# Designing a minibinder for a bacterial oxidoreductase

The target is a bacterial deazaflavin-dependent oxidoreductase of the nitroreductase family.

Target sequence: MSDQEYAPSSYGPSADHVERYLATDGEDGFEFNGAECIILTTVGRKTGKVRRTPLIRVHDGKNYLVVASQGGARKHPVWYLNLLADPEVTIQDRAEVYHLAARTATPEEKACRWPAALAAWPAYADYQARTERDIPLVVCEPR

Starting binder sequence: VSSNRLLTAKEAERAEEILEDMYDGIGRSPKHVKRLDEVYDLVERREVTPNFLEQFLMEFHSQ

Modelled complex:
Amino acid sequence: MSDQEYAPSSYGPSADHVERYLATDGEDGFEFNGAECIILTTVGRKTGKVRRTPLIRVHDGKNYLVVASQGGARKHPVWYLNLLADPEVTIQDRAEVYHLAARTATPEEKACRWPAALAAWPAYADYQARTERDIPLVVCEPR
Amino acid sequence: VSSNRLLTAKEAERAEEILEDMYDGIGRSPKHVKRLDEVYDLVERREVTPNFLEQFLMEFHSQ
Repeated sequence: MSDQEYAPSSYGPSADHVERYLATDGEDGFEFNGAECIILTTVGRKTGKVRRTPLIRVHDGKNYLVVASQGGARKHPVWYLNLLADPEVTIQDRAEVYHLAARTATPEEKACRWPAALAAWPAYADYQARTERDIPLVVCEPR
Repeated sequence: VSSNRLLTAKEAERAEEILEDMYDGIGRSPKHVKRLDEVYDLVERREVTPNFLEQFLMEFHSQ
């Protein structure tokens, strides 16, 4: 497999987290401070290269959800912009790999599903309070 | 790279790409995110030197 198809994050701790997670099927990297993690794979909207990001695992009983909070940053995460351009994403949850279609939840869907996100990572409420950006909730459905 | 001049447009563009990746990961504190937003604004406006940016990146990675 050629490295030119995957562009690791230039932020070393994130790239390292992805590497450990993938090498161990999540044995190293699944748990973080009482929460659980998945690896989201998107296609870079500018480069066409594969990008991978560790995110808090959120599942509402039917679908994986990913929260584009970026800790309350002023700008949307790059991975969210990627999935808007190409909604075919992959989620790895430990050893399981799912090929999914991402879409932004409607306001009604977000309101309904937000409690699942808060249960997974309560800090999301603080992140929303700190930004003027309406934090997208992304629903990842079977293709 | 001169430590006293401000970023060129090309340097700012590259710095934005690096900063965008620095938001990656989980559990990043609101303080660190706020600082990233502040530096991102300065880079967009090209109101920092290459030396400032280099120091910021080293310090941020150590936290």

Every structure and binding effect described here is computed rather than measured.

## The second and third helices

The starting design is our incumbent, the best so far. In its second helix, D37 rests against target A73 and R74 and hydrogen-bonds to the R74 backbone. Would D37→V be worth keeping?

No, predicted binding declines sharply, and the binder cannot be placed reliably. A likely reason is that valine's side chain cannot form the hydrogen bond.

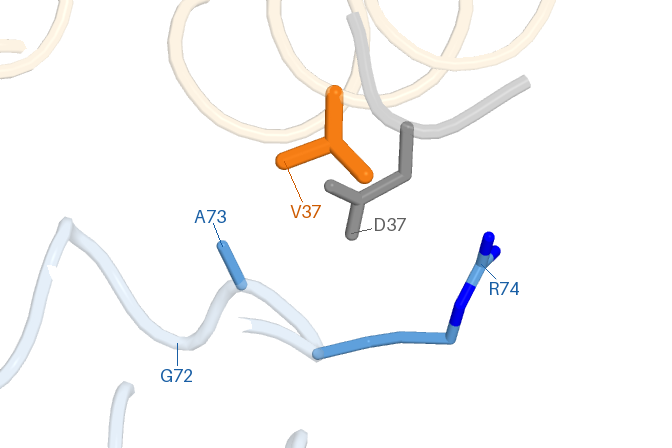
Binder D37→V, with the old side chain gray, the new one orange, and target G72, A73 and R74 blue. Only one of the repeated predictions is pictured each time, with dashes for its possible hydrogen bonds; some don't hold up in repeat predictions, and the text doesn't count them.

Binder H61, in the third helix, lies against target Y11. Would you rate H61→D as positive, negative or null for affinity?

Null, most likely: the prediction hardly moves, and the incumbent stays. Aspartate only grazes target Y11 and P13, suggesting that the histidine's packing contributes little.

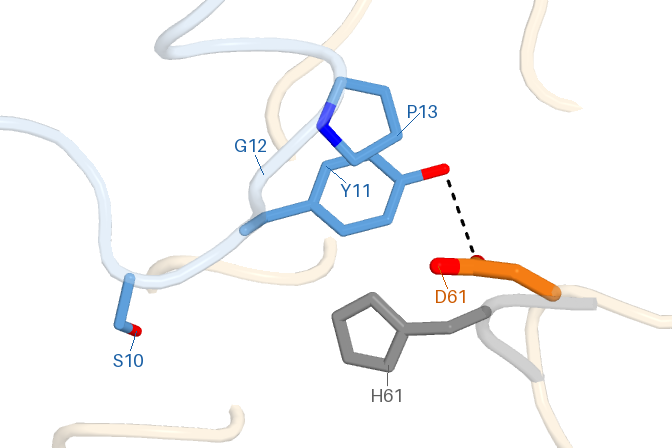
Binder H61→D beside target S10, Y11, G12 and P13.

## The binder loop and its flanking helices

In the loop after the first helix, binder D24 hydrogen-bonds to target S9. Does D24→A make the binder bind better?

No, it is predicted to bind worse. Alanine merely brushes target S14, T53 and P54, and the binder shifts. Its I18 and E54 reach target P8 and Y6, respectively, but its D21 loses both packing and hydrogen bonds with target S10. The new contacts apparently cannot repay those losses.

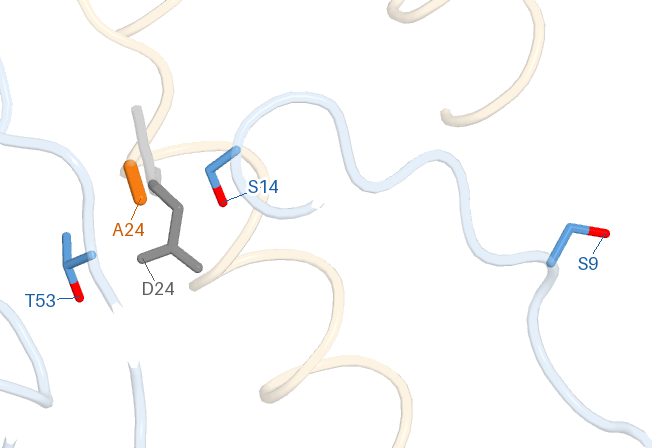
Binder D24→A beside target S9, S14 and T53.

Binder I26 nestles among target H17, F32, C37, L55 and I56, while binder H61 touches target Y11. If I26→T and H61→F were adopted together, would they be worth keeping?

No, computed binding falls steeply, with no dependable pose. Smaller, more polar threonine probably suits that largely hydrophobic patch poorly, though this round cannot separate the mutations.

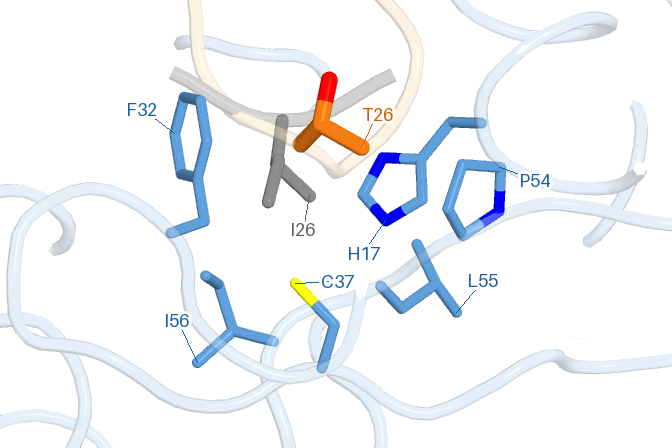
Binder I26→T among target H17, F32, C37, P54, L55 and I56.

Binder V33, in the second helix, sits against target G71 and A73. Is V33→M positive, negative or null for affinity?

Strongly negative in the prediction, and no convincing complex emerges. Such small target residues let the helix approach their backbone closely, perhaps leaving too little room for methionine.

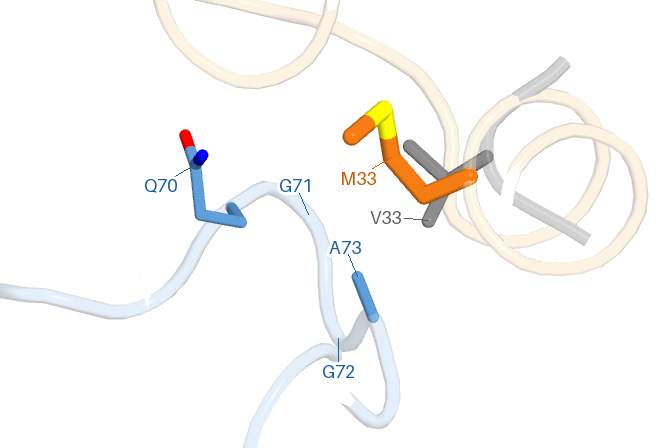
Binder V33→M beside target Q70, G71, G72 and A73.

Return to binder I26 and its patch around target F32 and L55. Does I26→N alone improve binding?

No, modelled binding is far worse, and the binder's position becomes uncertain. Asparagine gives up hydrocarbon surface for an amide that is costly to remove from water, so this position seems to need a nonpolar residue.

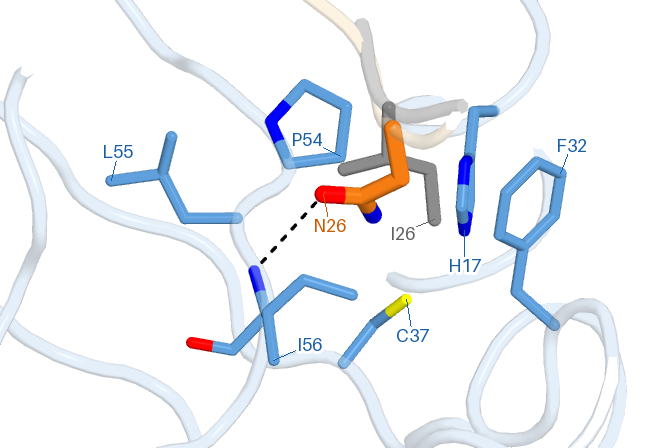
Binder I26→N among target H17, F32, C37, P54, L55 and I56.

Binder Y23, in the first helix, leans on target Q70 and A73, while binder D37 engages target A73 and R74. Would Y23→A with D37→E be worth keeping?

No, predicted binding declines. E37 retains the aspartate's contacts and adds a salt bridge to target R74, but A23 reaches only target Q70. Binder D24 trades target S9 for V78 and W79, binder I26 loses target C37, and binder R28 loses its hydrogen bond to target Y11. Removing the tyrosine ring may unsettle the loop, although neither mutation is tested alone.

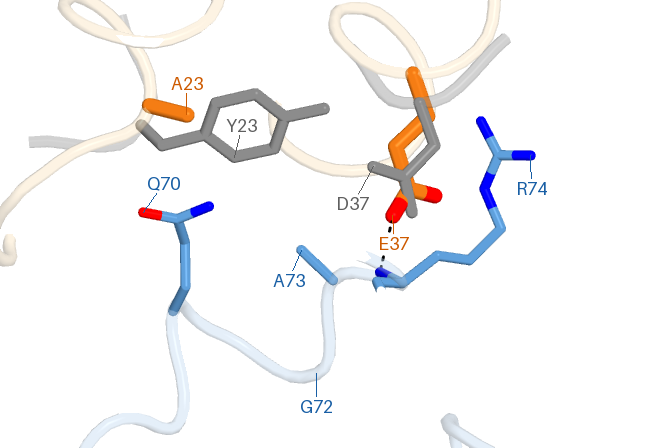
Binder Y23→A and D37→E beside target Q70, G72, A73 and R74.

Near Y23 and its contacts with target Q70 and A73, binder G25 skims target S14, T53 and P54. How would you rate Y23→N with G25→N for affinity?

Strongly negative by computation, with no trustworthy pose to inspect. Lost aromatic packing, an awkward amide in the loop, or both could be responsible.

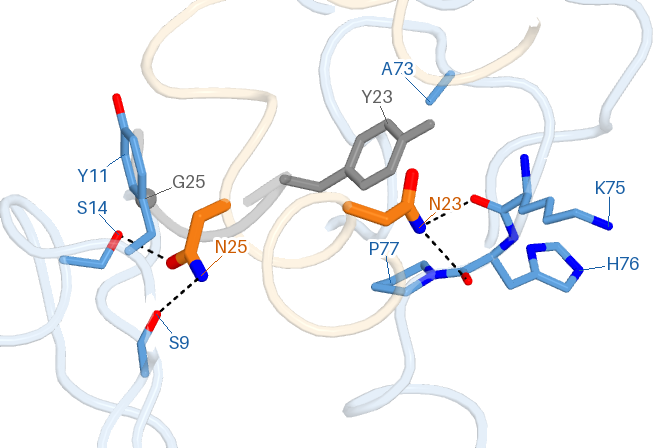
Binder Y23→N and G25→N with target S9, Y11, S14, A73, K75, H76 and P77.

Binder E20, in the first helix, touches target V78, and binder V33 meets target G71 and A73. Does E20→V with V33→E strengthen binding?

No, expected binding is much weaker, and the complex cannot be modelled with confidence. Glutamate at 33 is longer than valine, as methionine is, and also charged. That may be the trouble, but the mutation at 20 could contribute.

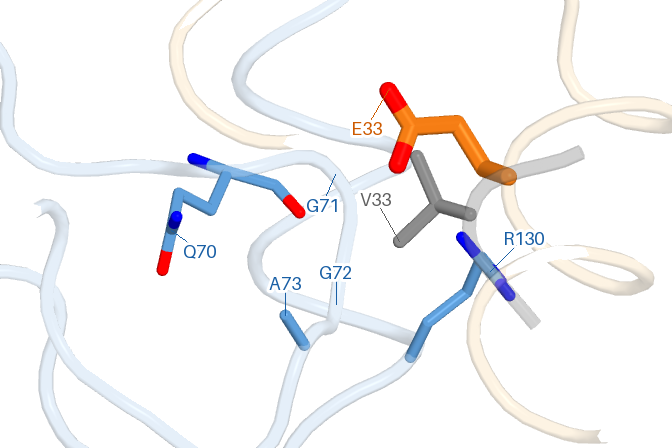
Binder V33→E near target Q70, G71, G72, A73 and R130.

In the binder loop, G27 lightly contacts target F32 and W121, while R28 lies against target Y11 and hydrogen-bonds to it. If G27→M and R28→M were adopted, would they be worth keeping?

No, computed binding declines. Yet M27 packs against target P13, S14, H17 and F32, and M28 still touches Y11, without the hydrogen bond. Binder E20 also gains a salt bridge to target K46, and binder M22 and D24 add packing with target S10 and S9. These contacts do not explain the decline; strain from replacing the flexible glycine is one possibility.

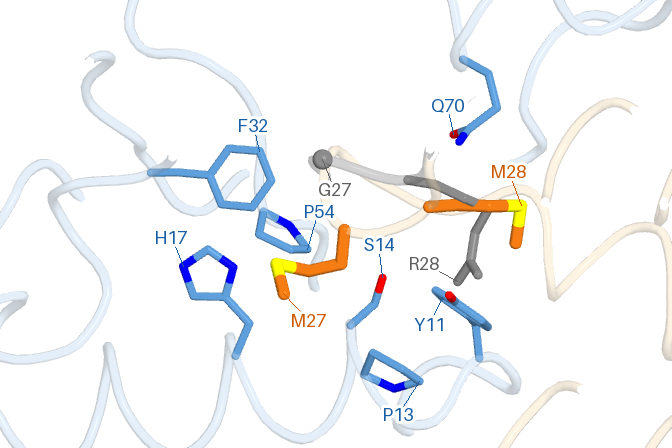
Binder G27→M and R28→M near target Y11, P13, S14, H17 and F32, with the old binder overlaid on the new pose.

## The loop facing target S14 and P54

The incumbent is still the starting design, whose G25 only grazes target S14, T53 and P54. Is G25→A positive, negative or null for affinity?

Negative, and by a wide predicted margin. No reliable pose remains, so contacts cannot tell us why an added methyl group costs so much.

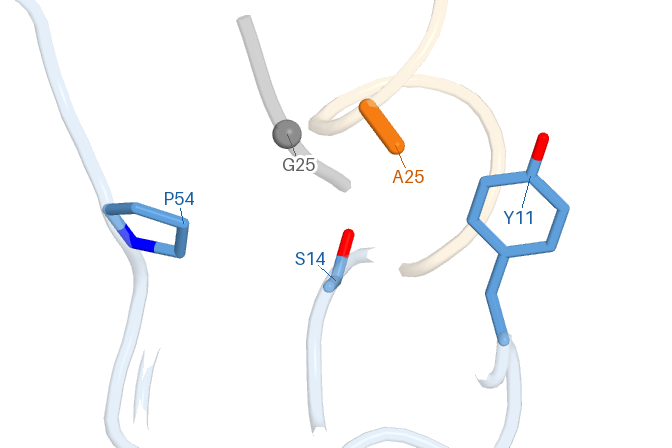
Binder G25→A beside target Y11, S14 and P54.

Take the same glycine together with binder D37, the partner of target A73 and R74. Does G25→W with D37→E make the binder bind better?

No, it is predicted to bind far worse, without a well-defined placement. Tryptophan may be too bulky here, though the glutamate's share is unknown.

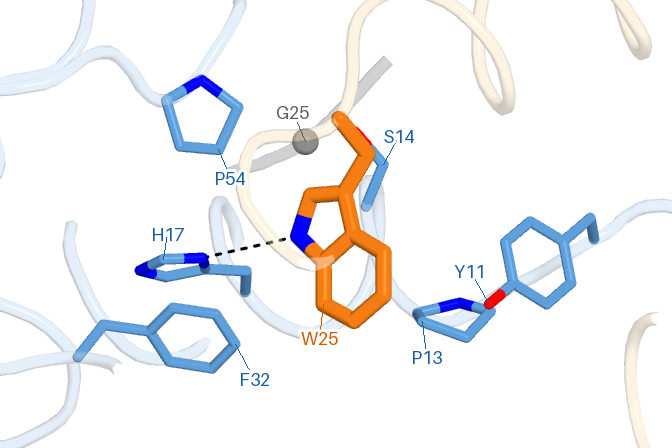
Binder G25→W among target Y11, P13, S14, H17, F32 and P54.

G25→V puts a branched hydrocarbon where that glycine skims target S14, T53 and P54. Would it be worth keeping?

Yes, predicted binding improves, and this design becomes the incumbent. The pose shifts, and V25 rests on target P13. Binder D24 gives up target S9 for a salt bridge with R51, plus packing and a hydrogen bond with T53, while binder D21 loses its packing against target S10. Valine's particular shape may support this new seating. Since smaller alanine fares so poorly, a simple size limit cannot explain the position.

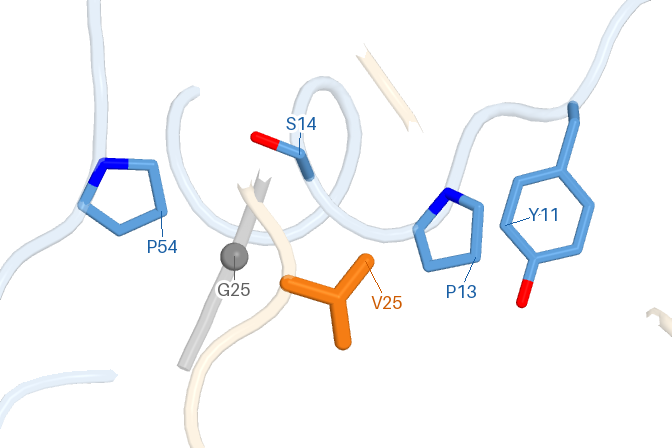
Binder G25→V beside target Y11, P13, S14 and P54.

## The loop and the helix facing target R130

In the new incumbent, I26 contacts target F32, C37, P54, L55 and I56, while K34, in the binder's second helix, has no consistent partner. Would you rate I26→P with K34→D as positive, negative or null?

Positive, according to the prediction, and both mutations join V25 in the incumbent. P26 keeps most of the patch, exchanging target I56 for H17, and its backbone hydrogen-bonds to target N33. D34 forms a salt bridge with target R130. Binder V25 also gains target F32, while binder D24 loses its salt bridge to target R51 and hydrogen bond to T53.

Proline may stiffen the loop while keeping it nonpolar, and reversing the charge at 34 plausibly turns repulsion from the arginine into attraction. Either or both could supply the gain.

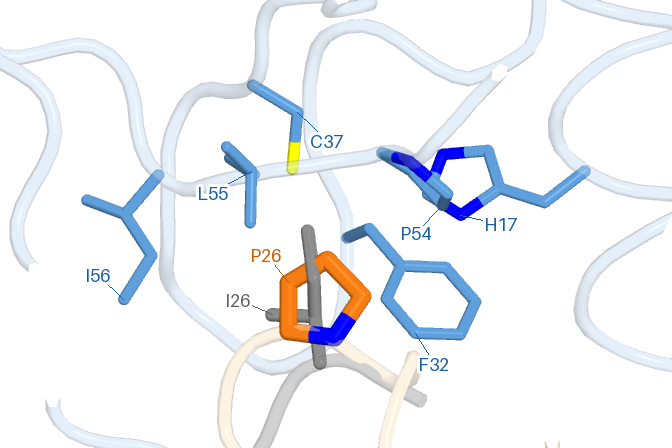
Binder I26→P among target H17, F32, C37, P54, L55 and I56.

Binder V33 still meets target G71 and A73, next to the bridge between binder D34 and target R130. Does V33→A with D34→E improve binding?

No, modelled binding is worse. A33 keeps the valine's partners, but E34 makes no lasting contact. Binder R28 and P30 gain contacts with target Y127 and binder D37 bridges to target R74, while R28 loses its hydrogen bond to target Y11. The missing R130 bridge or alanine's thinner packing could outweigh the gains.

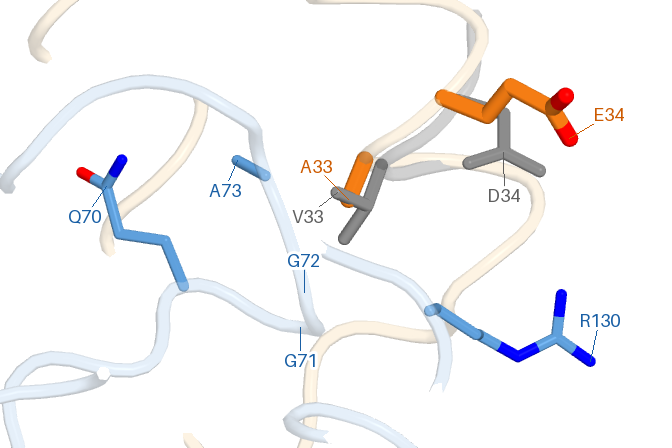
Binder V33→A and D34→E near target Q70, G71, G72, A73 and R130.

The incumbent's R28 hydrogen-bonds to target Y11. If R28→L were adopted, would it be worth keeping?

Not especially; predicted binding barely changes, and the incumbent stays. Leucine just brushes target N33 and Y127, and binder H61 loses contact with target Y11. Neither lost interaction seems essential here.

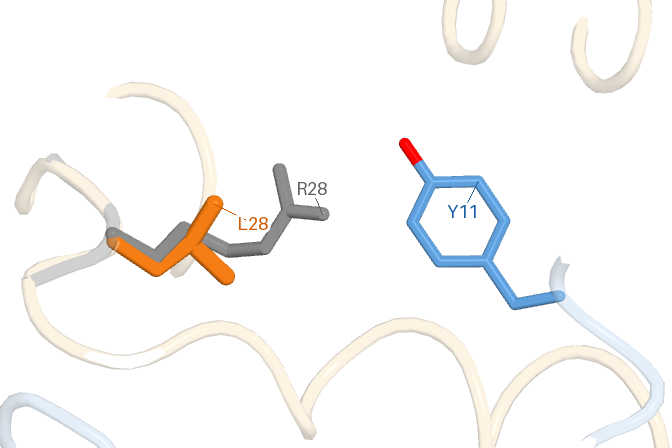
Binder R28→L beside target Y11.

## The whole interface

The best design carries G25→V, I26→P and K34→D. It is predicted to bind far better than the starting design, with a confidently modelled interface.

Final binder sequence: VSSNRLLTAKEAERAEEILEDMYDVPGRSPKHVDRLDEVYDLVERREVTPNFLEQFLMEFHSQ

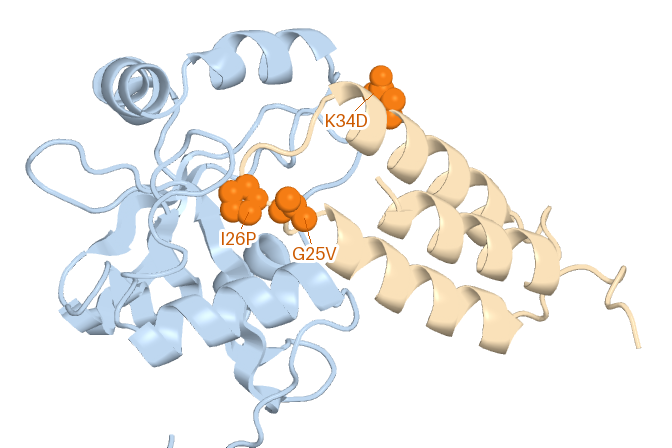
The final complex, with the target pale blue, the binder pale orange, and the side chains from G25→V, I26→P and K34→D as orange spheres.

The predictions favor a binder loop with compact nonpolar residues facing the target's F32 region: valine at 25, and isoleucine or proline at 26. Proline does best in the company tested, with an aspartate at 34 that reaches target R130. They also favor valine at 33 against target G71 and A73, and a side chain at 37 that can hydrogen-bond to the target's R74 backbone. Binder D24 looks worth retaining, as do Y23 and G27, though the evidence for those two comes from paired mutations. Binder positions 28 and 61 each tolerate a substitution.

Binder D21, D41 and E44 form salt bridges with target R51, R74 and K75, respectively, suggesting that acidic residues suit these sites, although none is varied.

The predictions argue against polar residues at 26, longer side chains at 33, valine at 37, and alanine at 24 or 25. They also caution against adding bulk simply to gain contacts, since a loop that touches more of this target can still have weaker predicted binding.